Biochemist: The target is a CGNR zinc finger domain-containing protein from Arcobacteraceae.

Target sequence: MSKLDEDRYYLELVEYRDLIKNSFFDYIKDKKTMEKLVEKTNNIFLEAKVYPSLKIKEENYFFEYEIKEEKCNKLLVTIAIELMNLLKSKDIQYIKRCNNHTCSLLFIDTSKNHSRRWCSMETCGNRKKASRFSKKQKEILS

Starting minibinder: MTLLQEVRRNFPRMTQEEREALAEEVYRALVERQPLPPQLKALGRRLRDRAKRAETPEEFEALLGRLILLFRGIDVESDEARQEIVRRFN

The predicted pose of the binder on its target:
Amino acid sequence: MSKLDEDRYYLELVEYRDLIKNSFFDYIKDKKTMEKLVEKTNNIFLEAKVYPSLKIKEENYFFEYEIKEEKCNKLLVTIAIELMNLLKSKDIQYIKRCNNHTCSLLFIDTSKNHSRRWCSMETCGNRKKASRFSKKQKEILS
Amino acid sequence: MTLLQEVRRNFPRMTQEEREALAEEVYRALVERQPLPPQLKALGRRLRDRAKRAETPEEFEALLGRLILLFRGIDVESDEARQEIVRRFN
Repeated sequence: MSKLDEDRYYLELVEYRDLIKNSFFDYIKDKKTMEKLVEKTNNIFLEAKVYPSLKIKEENYFFEYEIKEEKCNKLLVTIAIELMNLLKSKDIQYIKRCNNHTCSLLFIDTSKNHSRRWCSMETCGNRKKASRFSKKQKEILS
Repeated sequence: MTLLQEVRRNFPRMTQEEREALAEEVYRALVERQPLPPQLKALGRRLRDRAKRAETPEEFEALLGRLILLFRGIDVESDEARQEIVRRFN
């Protein structure tokens, strides 16, 4: 497998990450559609010559992505395909920004009533539950 | 094939050294070299280390997929939660 961590690919990854971040922040804030992100993502597919490929395995038909450009940023292409799948899913409507003002992390709120406020990082949210399990258990036993 | 499709298909034929090297390379490209807060880099290191210990194609692919989610700035609590998102809504 060709190198994934090359200087020429670094800038493409950084630019795409920034575009993704800003697009999701705008979506969360105003429910704005992500036109620039969609355009960039489609251009990534075009430059890498991404095709759907219909395959047969045993008696079943299934679909895969093929990347026909040999000299491409394969990690960037993979990220773009995974992003497309996320954008198609119903889960995009539940994406939220962590309520910790020093955290820029997003999360998908799959809780029962969609009322989760913080990401899962231990430095965010309910600090009173910092001890996962063994601290409380040791206090009881000691 | 995408990187994740290749990884899942090729895992049984990869040596442990090859699996560890790929996990390290993905971590470097998506986390180490990115301008992320220290706590997110720590999470990325834990995901890398778990990927190096993965015993199945599904587990390895899921953990590399979580590095991709982290790169995009999206937190998921577990590899099972990431798989549930993919499985339920694709």

Structural biologist: However plausible they seem, all the structures and binding effects here are computed, not measured.

Biochemist: Binder R50, in helix 3, has no lasting contact with the target. Would R50E bind any differently from the starting design?

Structural biologist: Yes, far more weakly, by prediction. E50 makes no steady contact either. Binder Q34 gains target R17, but binder L3, L22 and E25 lose contacts with the target's N-terminus. Nothing local explains this, and the starting design remains the incumbent.

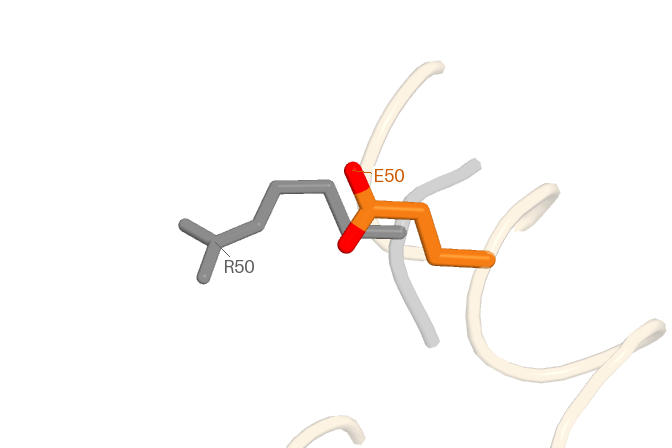
R50E, with no target residue near enough to draw; close-ups show old side chains gray, new ones orange and target residues blue. The close-ups each come from a single predicted structure, whose polar contacts are dashed; the text counts only contacts that most of the models share.

Biochemist: Binder A29 touches target D5, L43 grazes M121, and I68 meets I79. Binder D75, in a loop, pairs with target R116 and hydrogen-bonds to S120 and L106. Is A29Q+L43I+I68T+D75G an upgrade?

Structural biologist: No, a large predicted downgrade, with no reliable placement on the target. Glycine cannot supply aspartate's side-chain bonds, but any of the changes could be responsible.

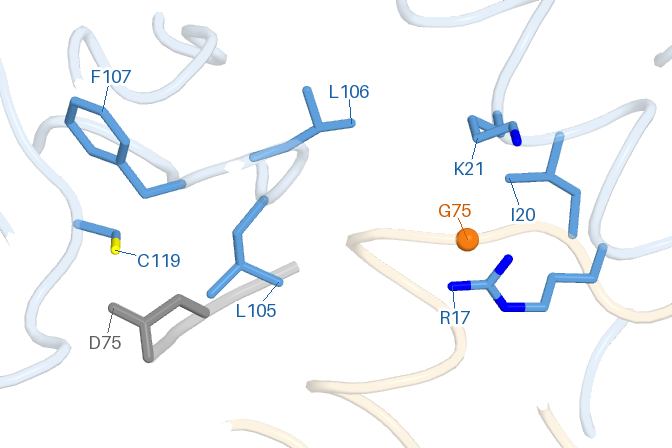
D75G, overlaid on the incumbent's pose, near target L105, L106 and C119.

Biochemist: Binder L69, in helix 4, has no regular partner. How would L69Y change the interaction?

Structural biologist: It is predicted to weaken it greatly, leaving the binding mode uncertain. The ring may be hard to accommodate among these neighbours, though the contacts offer no explanation.

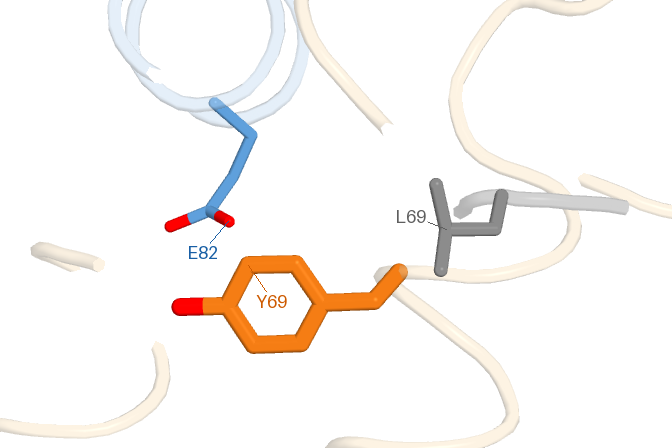
L69Y, overlaid on the incumbent's pose, near target E82.

Biochemist: Binder R33 forms salt bridges with target D5 and D7 and touches Y10. Binder Q34, I74 and V76 only skim the target. Would R33I+Q34R+I74L+V76M bind differently?

Structural biologist: Yes, much more weakly in the model, without a dependable pose. Isoleucine cannot pair with those aspartates, although that loss isn't isolated here.

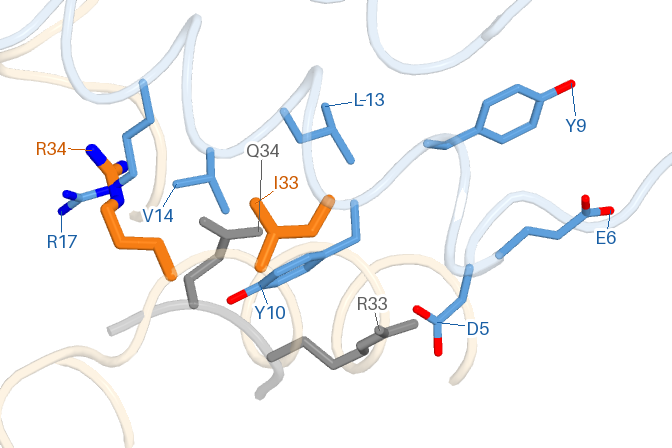
R33I and Q34R, overlaid on the incumbent's pose, near target D5, Y10 and R17.

Biochemist: Binder F71, in helix 4, rests against target L13, R17 and I79, with a backbone hydrogen bond to R17. Is F71M an upgrade?

Structural biologist: No, a steep computed downgrade, and the docking becomes unclear. Methionine is hydrophobic but flexible, so this patch probably prefers phenylalanine's flat, rigid shape.

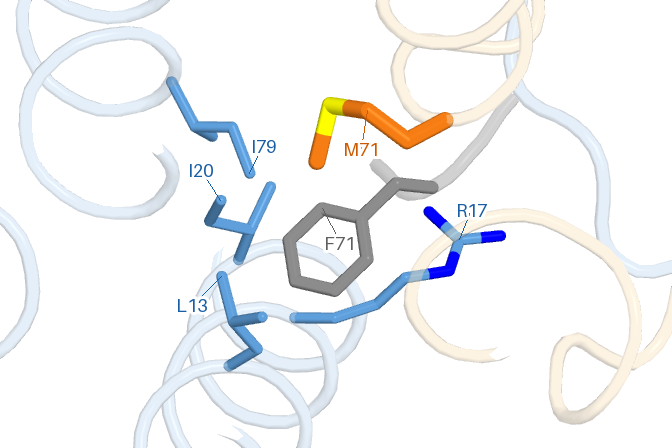
F71M with target L13, R17, I20 and I79.

Biochemist: Binder R9 pairs with target E64. Along helix 2, binder E25 touches target K3 and L4, A29 touches D5, and L30 touches L75. What would R9L+E25M+A29R+L30W do?

Structural biologist: It is expected to weaken binding sharply, and no clear arrangement emerges. Extra bulk along helix 2 could crowd the interface, but the effects can't be separated.

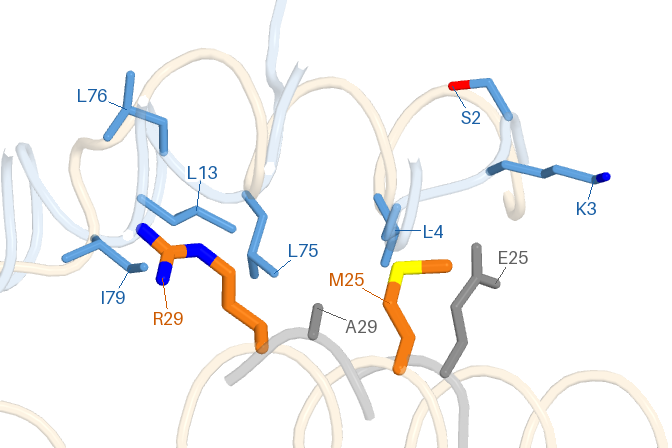
E25M and A29R, overlaid on the incumbent's pose, near target K3, L4 and L75.

Biochemist: Binder L4 meets target T78 and E82, while R72 lies along I20, I79, E82 and L83. Binder I74 brushes a hydrophobic patch, and F89 has no steady partner. Would L4Q+R72Y+I74H+F89E bind differently?

Structural biologist: Yes, predicted binding is far weaker, and the pose is unresolved. Replacing hydrophobic side chains with polar ones may cost packing, with no single culprit identifiable.

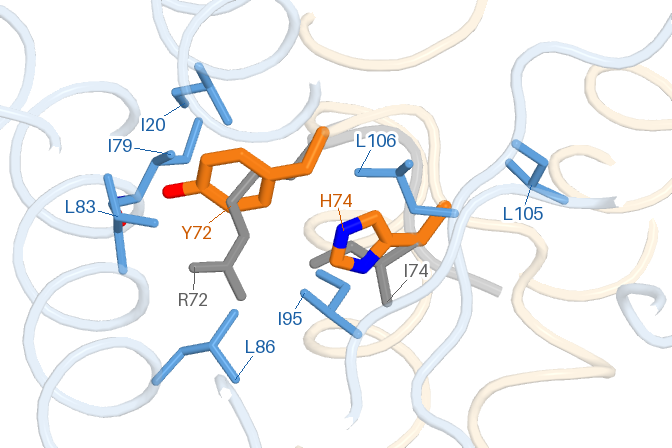
R72Y and I74H, overlaid on the incumbent's pose, near target I20, L83 and L86.

Biochemist: Binder R33 and R82 pair with target acids, R82 with E82. Binder L40 sits against target L105 and M121, and I74 lightly touches I95 and I108. Is R33H+L40I+I74V+R82L an upgrade?

Structural biologist: No, a major predicted downgrade, with no trustworthy complex. Lost charge pairs or altered hydrophobic shapes could each contribute.

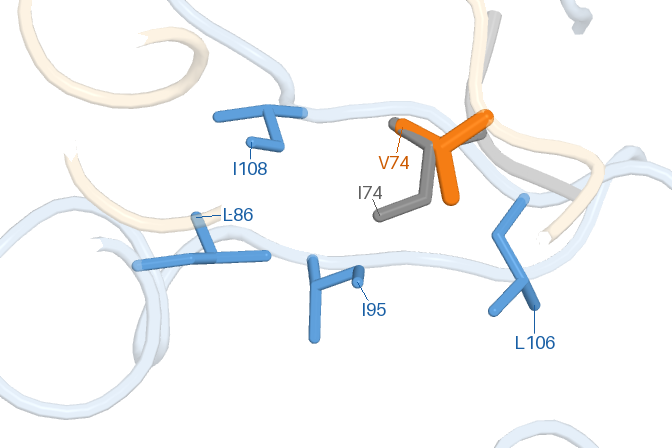
I74V, overlaid on the incumbent's pose, near target L86, I95, L106 and I108.

Biochemist: Binder E77, in the loop after helix 4, just reaches target R116 and S120. How would E77I affect the interaction?

Structural biologist: It would weaken it greatly in the model, which cannot settle on a placement. Even a marginal acid may help beside an arginine and a serine, where isoleucine offers neither charge nor side-chain hydrogen bonds.

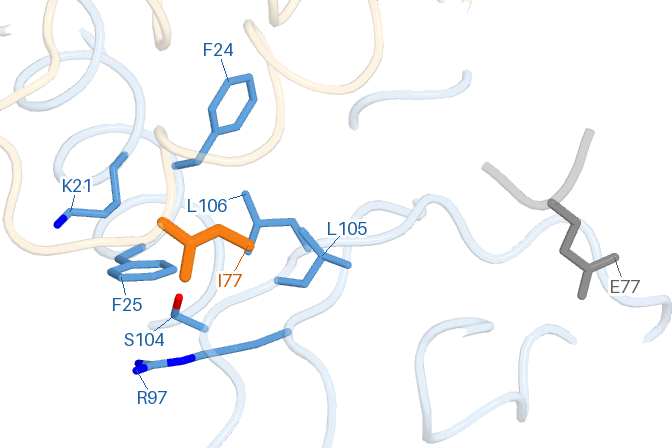
E77I, overlaid on the incumbent's pose, near target F24, S104 and L105.

Biochemist: Binder L22, in helix 2, touches target M1. Would L22K bind differently?

Structural biologist: Yes, far more weakly by prediction, with the pose in doubt. Lysine may suit that greasy contact poorly or disturb the binder's own packing.

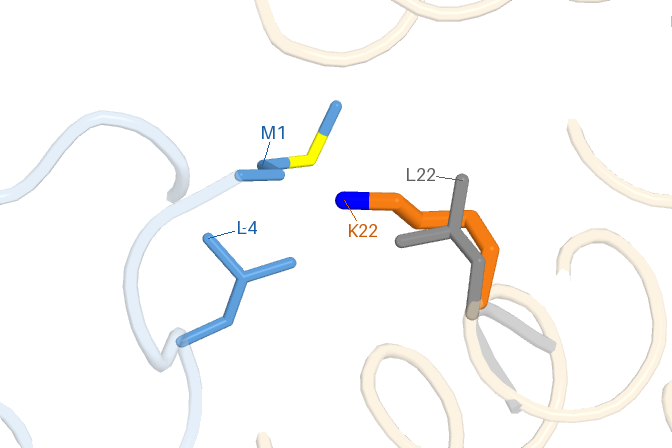
L22K, overlaid on the incumbent's pose, near target M1 and L4.

Biochemist: Binder Q5, in helix 1, grazes target E64 and Y65. Is Q5H an upgrade?

Structural biologist: No, a large computed downgrade, lacking a convincing docking. Such faint contacts hardly account for that.

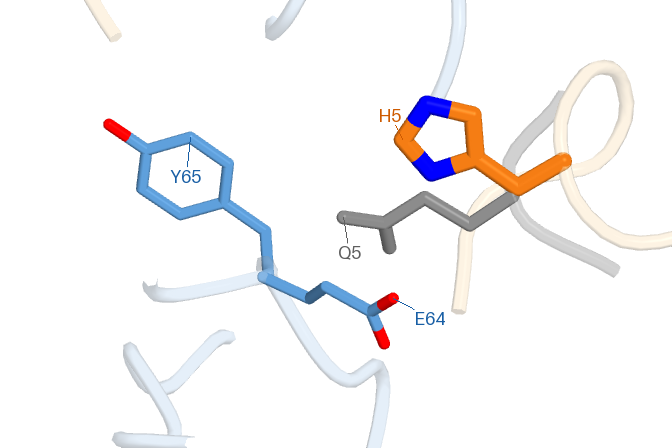
Q5H with target E64 and Y65.

Biochemist: Besides bonding to target R116, S120 and L106, binder D75 nestles against L105 and C119. What would D75K alone do?

Structural biologist: It is predicted to weaken binding severely, with no credible pose. Lysine would bring positive charge toward target R116. As with the glycine variant, this suggests the loop benefits from a short acid.

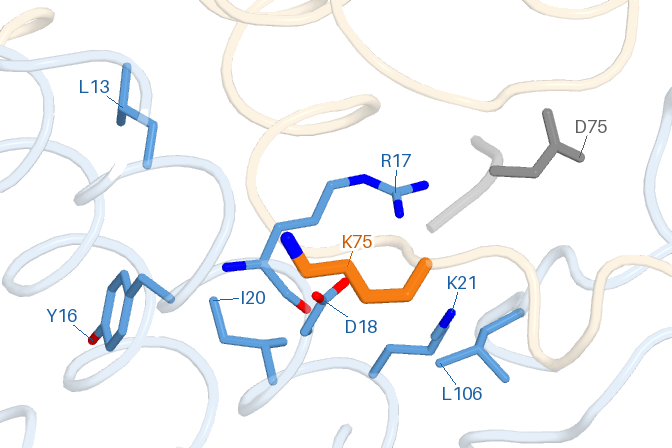
D75K, overlaid on the incumbent's pose, near target R17, I20 and L106.

Biochemist: Back at binder F71, against target L13, R17 and I79, would F71N bind differently?

Structural biologist: Yes, much more weakly in the prediction. N71 keeps the contact and backbone bond with target R17 but loses L13 and I79, while binder Q5 gains target E64. The backbone bond apparently cannot make up for the missing ring.

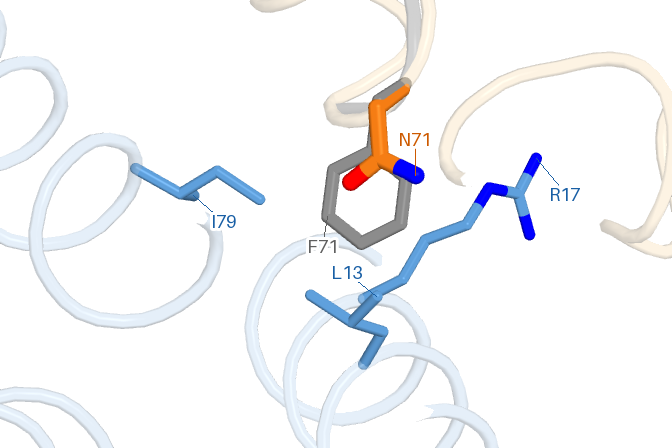
F71N with target L13, R17 and I79.

Biochemist: Binder R33 and R82 have their salt bridges, while I68 and F71 share target I79. Is R33Y+I68V+F71W+R82F an upgrade?

Structural biologist: No, a heavy predicted downgrade. Binder W71 reaches target Y16 and I20 but loses L13, and V68 only skims I79. Binder Y33 keeps just target Y10, and F82 has no steady partner. The pose moves, and binder L3 and L4 lose packing. A bigger ring might displace the binder, but the lost salt bridges could matter too.

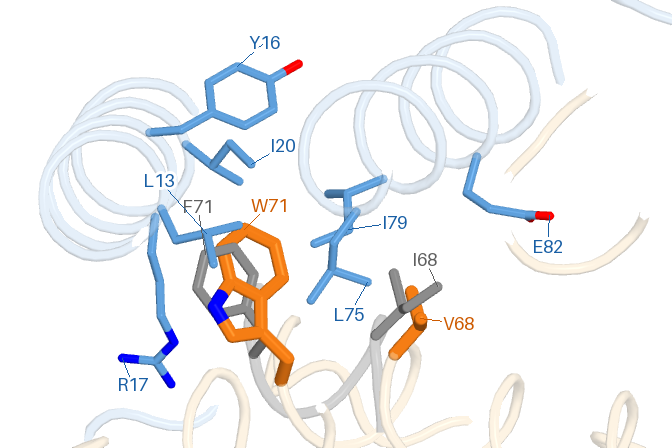
F71W and I68V with target L13, Y16, R17, I20 and I79.

Biochemist: Binder R9, in helix 1, forms a salt bridge with target E64. How would R9E change the interaction?

Structural biologist: It would strengthen it, by prediction, so this variant becomes the incumbent. E9 sits near the like-charged target E64, which cannot explain the gain. Elsewhere, binder M1 gains a backbone bond with target Y65, Q39 moves from M121 to T102, and R46 pairs with E122, while binder L4 and R72 lose some packing. The benefit may come from that readjustment.

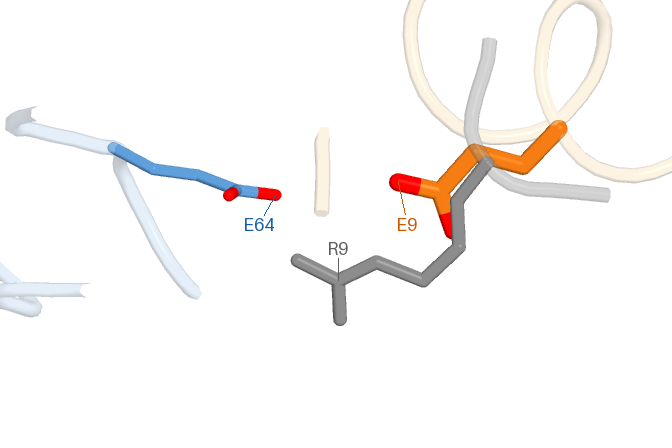
R9E with target E64.

Biochemist: In this incumbent, binder R72 pairs with target E82. Would R72F bind differently?

Structural biologist: Yes, far more weakly, the model suggests. F72 meets target I20 and I79, but the salt bridge goes, the pose shifts, and the binder loses contacts with the target's N-terminus. The ring alone apparently doesn't repay those losses.

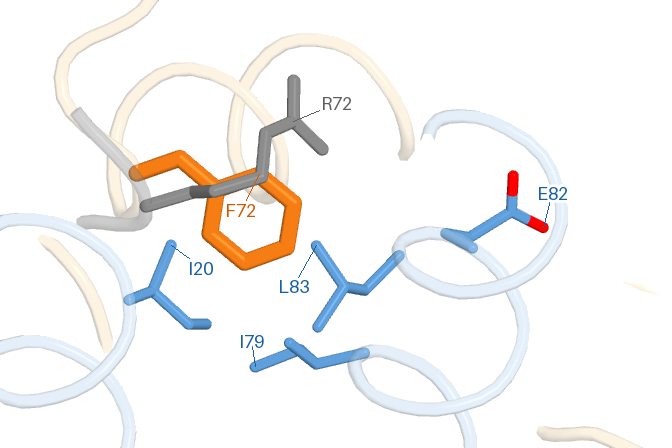
R72F with target I20, I79, E82 and L83.

Biochemist: Binder L3 touches target L4 and L75 and makes a backbone bond to T78. Is L3I an upgrade?

Structural biologist: No, a large predicted downgrade. I3 keeps that bond and lies against target K74, L75 and T78, but leaves target L4. Despite gains elsewhere, binder E25 loses target D5 and Q39 loses T102. Isoleucine's branching nearer the backbone may subtly reseat helix 1.

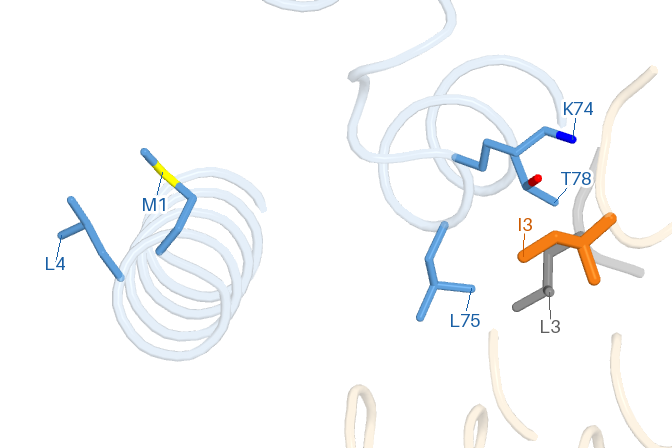
L3I with target L4, K74, L75 and T78.

Biochemist: Binder T2 touches target T78 and I81, R28 pairs with D5, Q34 skims V14 and R17, and R50 now pairs with E122. What would T2S+R28H+Q34F+R50H do?

Structural biologist: It is expected to weaken binding greatly, leaving the placement uncertain. Serine lacks threonine's methyl, and mostly neutral histidines are poor salt-bridge partners, though neither cause is isolated.

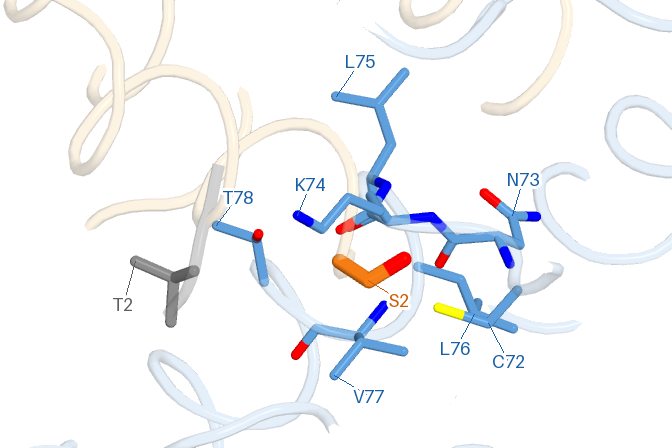
T2S, overlaid on the incumbent's pose, near target K74, L75 and T78.

Biochemist: Binder L69 now touches target M121, and R72 pairs with E82. In helix 5, binder R82 lies against the like-charged target R116, and F89 grazes E122. Would L69Y+R72F+R82M+F89R bind differently?

Structural biologist: Yes, more strongly by prediction, making it the incumbent. The pose shifts, with binder Y69 against target L86 and F72 across I20, I79, E82, L83 and L86. Binder M82 has no steady contact, removing a likely repulsion, while R89 touches target N85 and pairs with E82. L69Y and R72F each fare badly alone, so the changes probably cooperate: R89 may take over the charge pairing, freeing position 72 for hydrophobic packing. No variant isolates that.

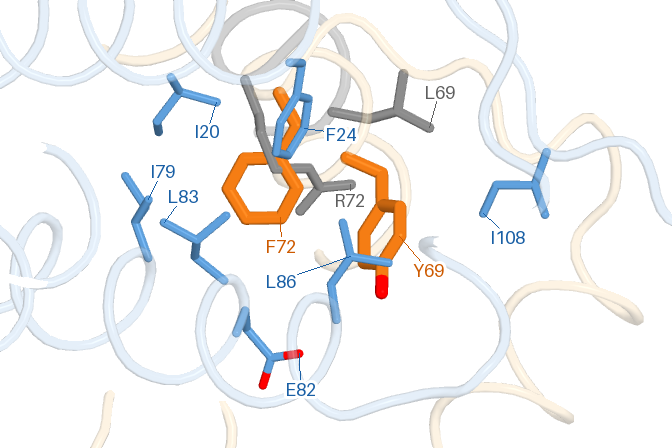
R72F and L69Y with target I20, I79, E82, L83 and L86.

Biochemist: Which design comes out best overall?

Structural biologist: The one carrying R9E+L69Y+R72F+R82M+F89R, predicted to bind far better than the start, with a confidently modelled interface.

Final sequence: MTLLQEVRENFPRMTQEEREALAEEVYRALVERQPLPPQLKALGRRLRDRAKRAETPEEFEALLGRLIYLFFGIDVESDEAMQEIVRRRN

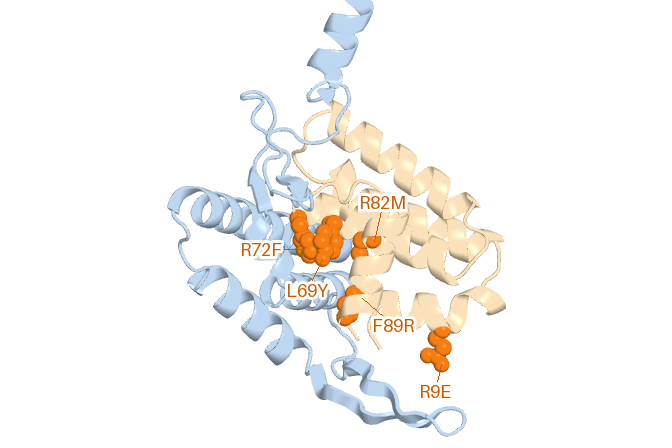
The whole final complex, target pale blue and binder pale orange, with side chains differing from the start as orange spheres.

Biochemist: So what does this target want from a binder?

Structural biologist: The predictions favor a hydrophobic centre on binder helix 4 and the following loop. That means F71 against target L13, R17 and I79, Y69 and F72 around target L86, and I74 against target I95, L106 and I108. Binder G73 and D75 make backbone bonds with target L106.

Around that centre, they favor keeping binder D75 and E77 acidic, with E77 now bonding to target R116 and S120, and giving target E82 a positive partner, here R89. Binder T2, L3 and L4 cover target T78, and glutamate is preferred to arginine at binder position 9 despite the nearby acid.

They disfavor methionine or asparagine at binder position 71, lysine at 22 or 75, isoleucine at 3 or 77, histidine at 5, glutamate at 50, and introducing Y69 or F72 without the accompanying changes.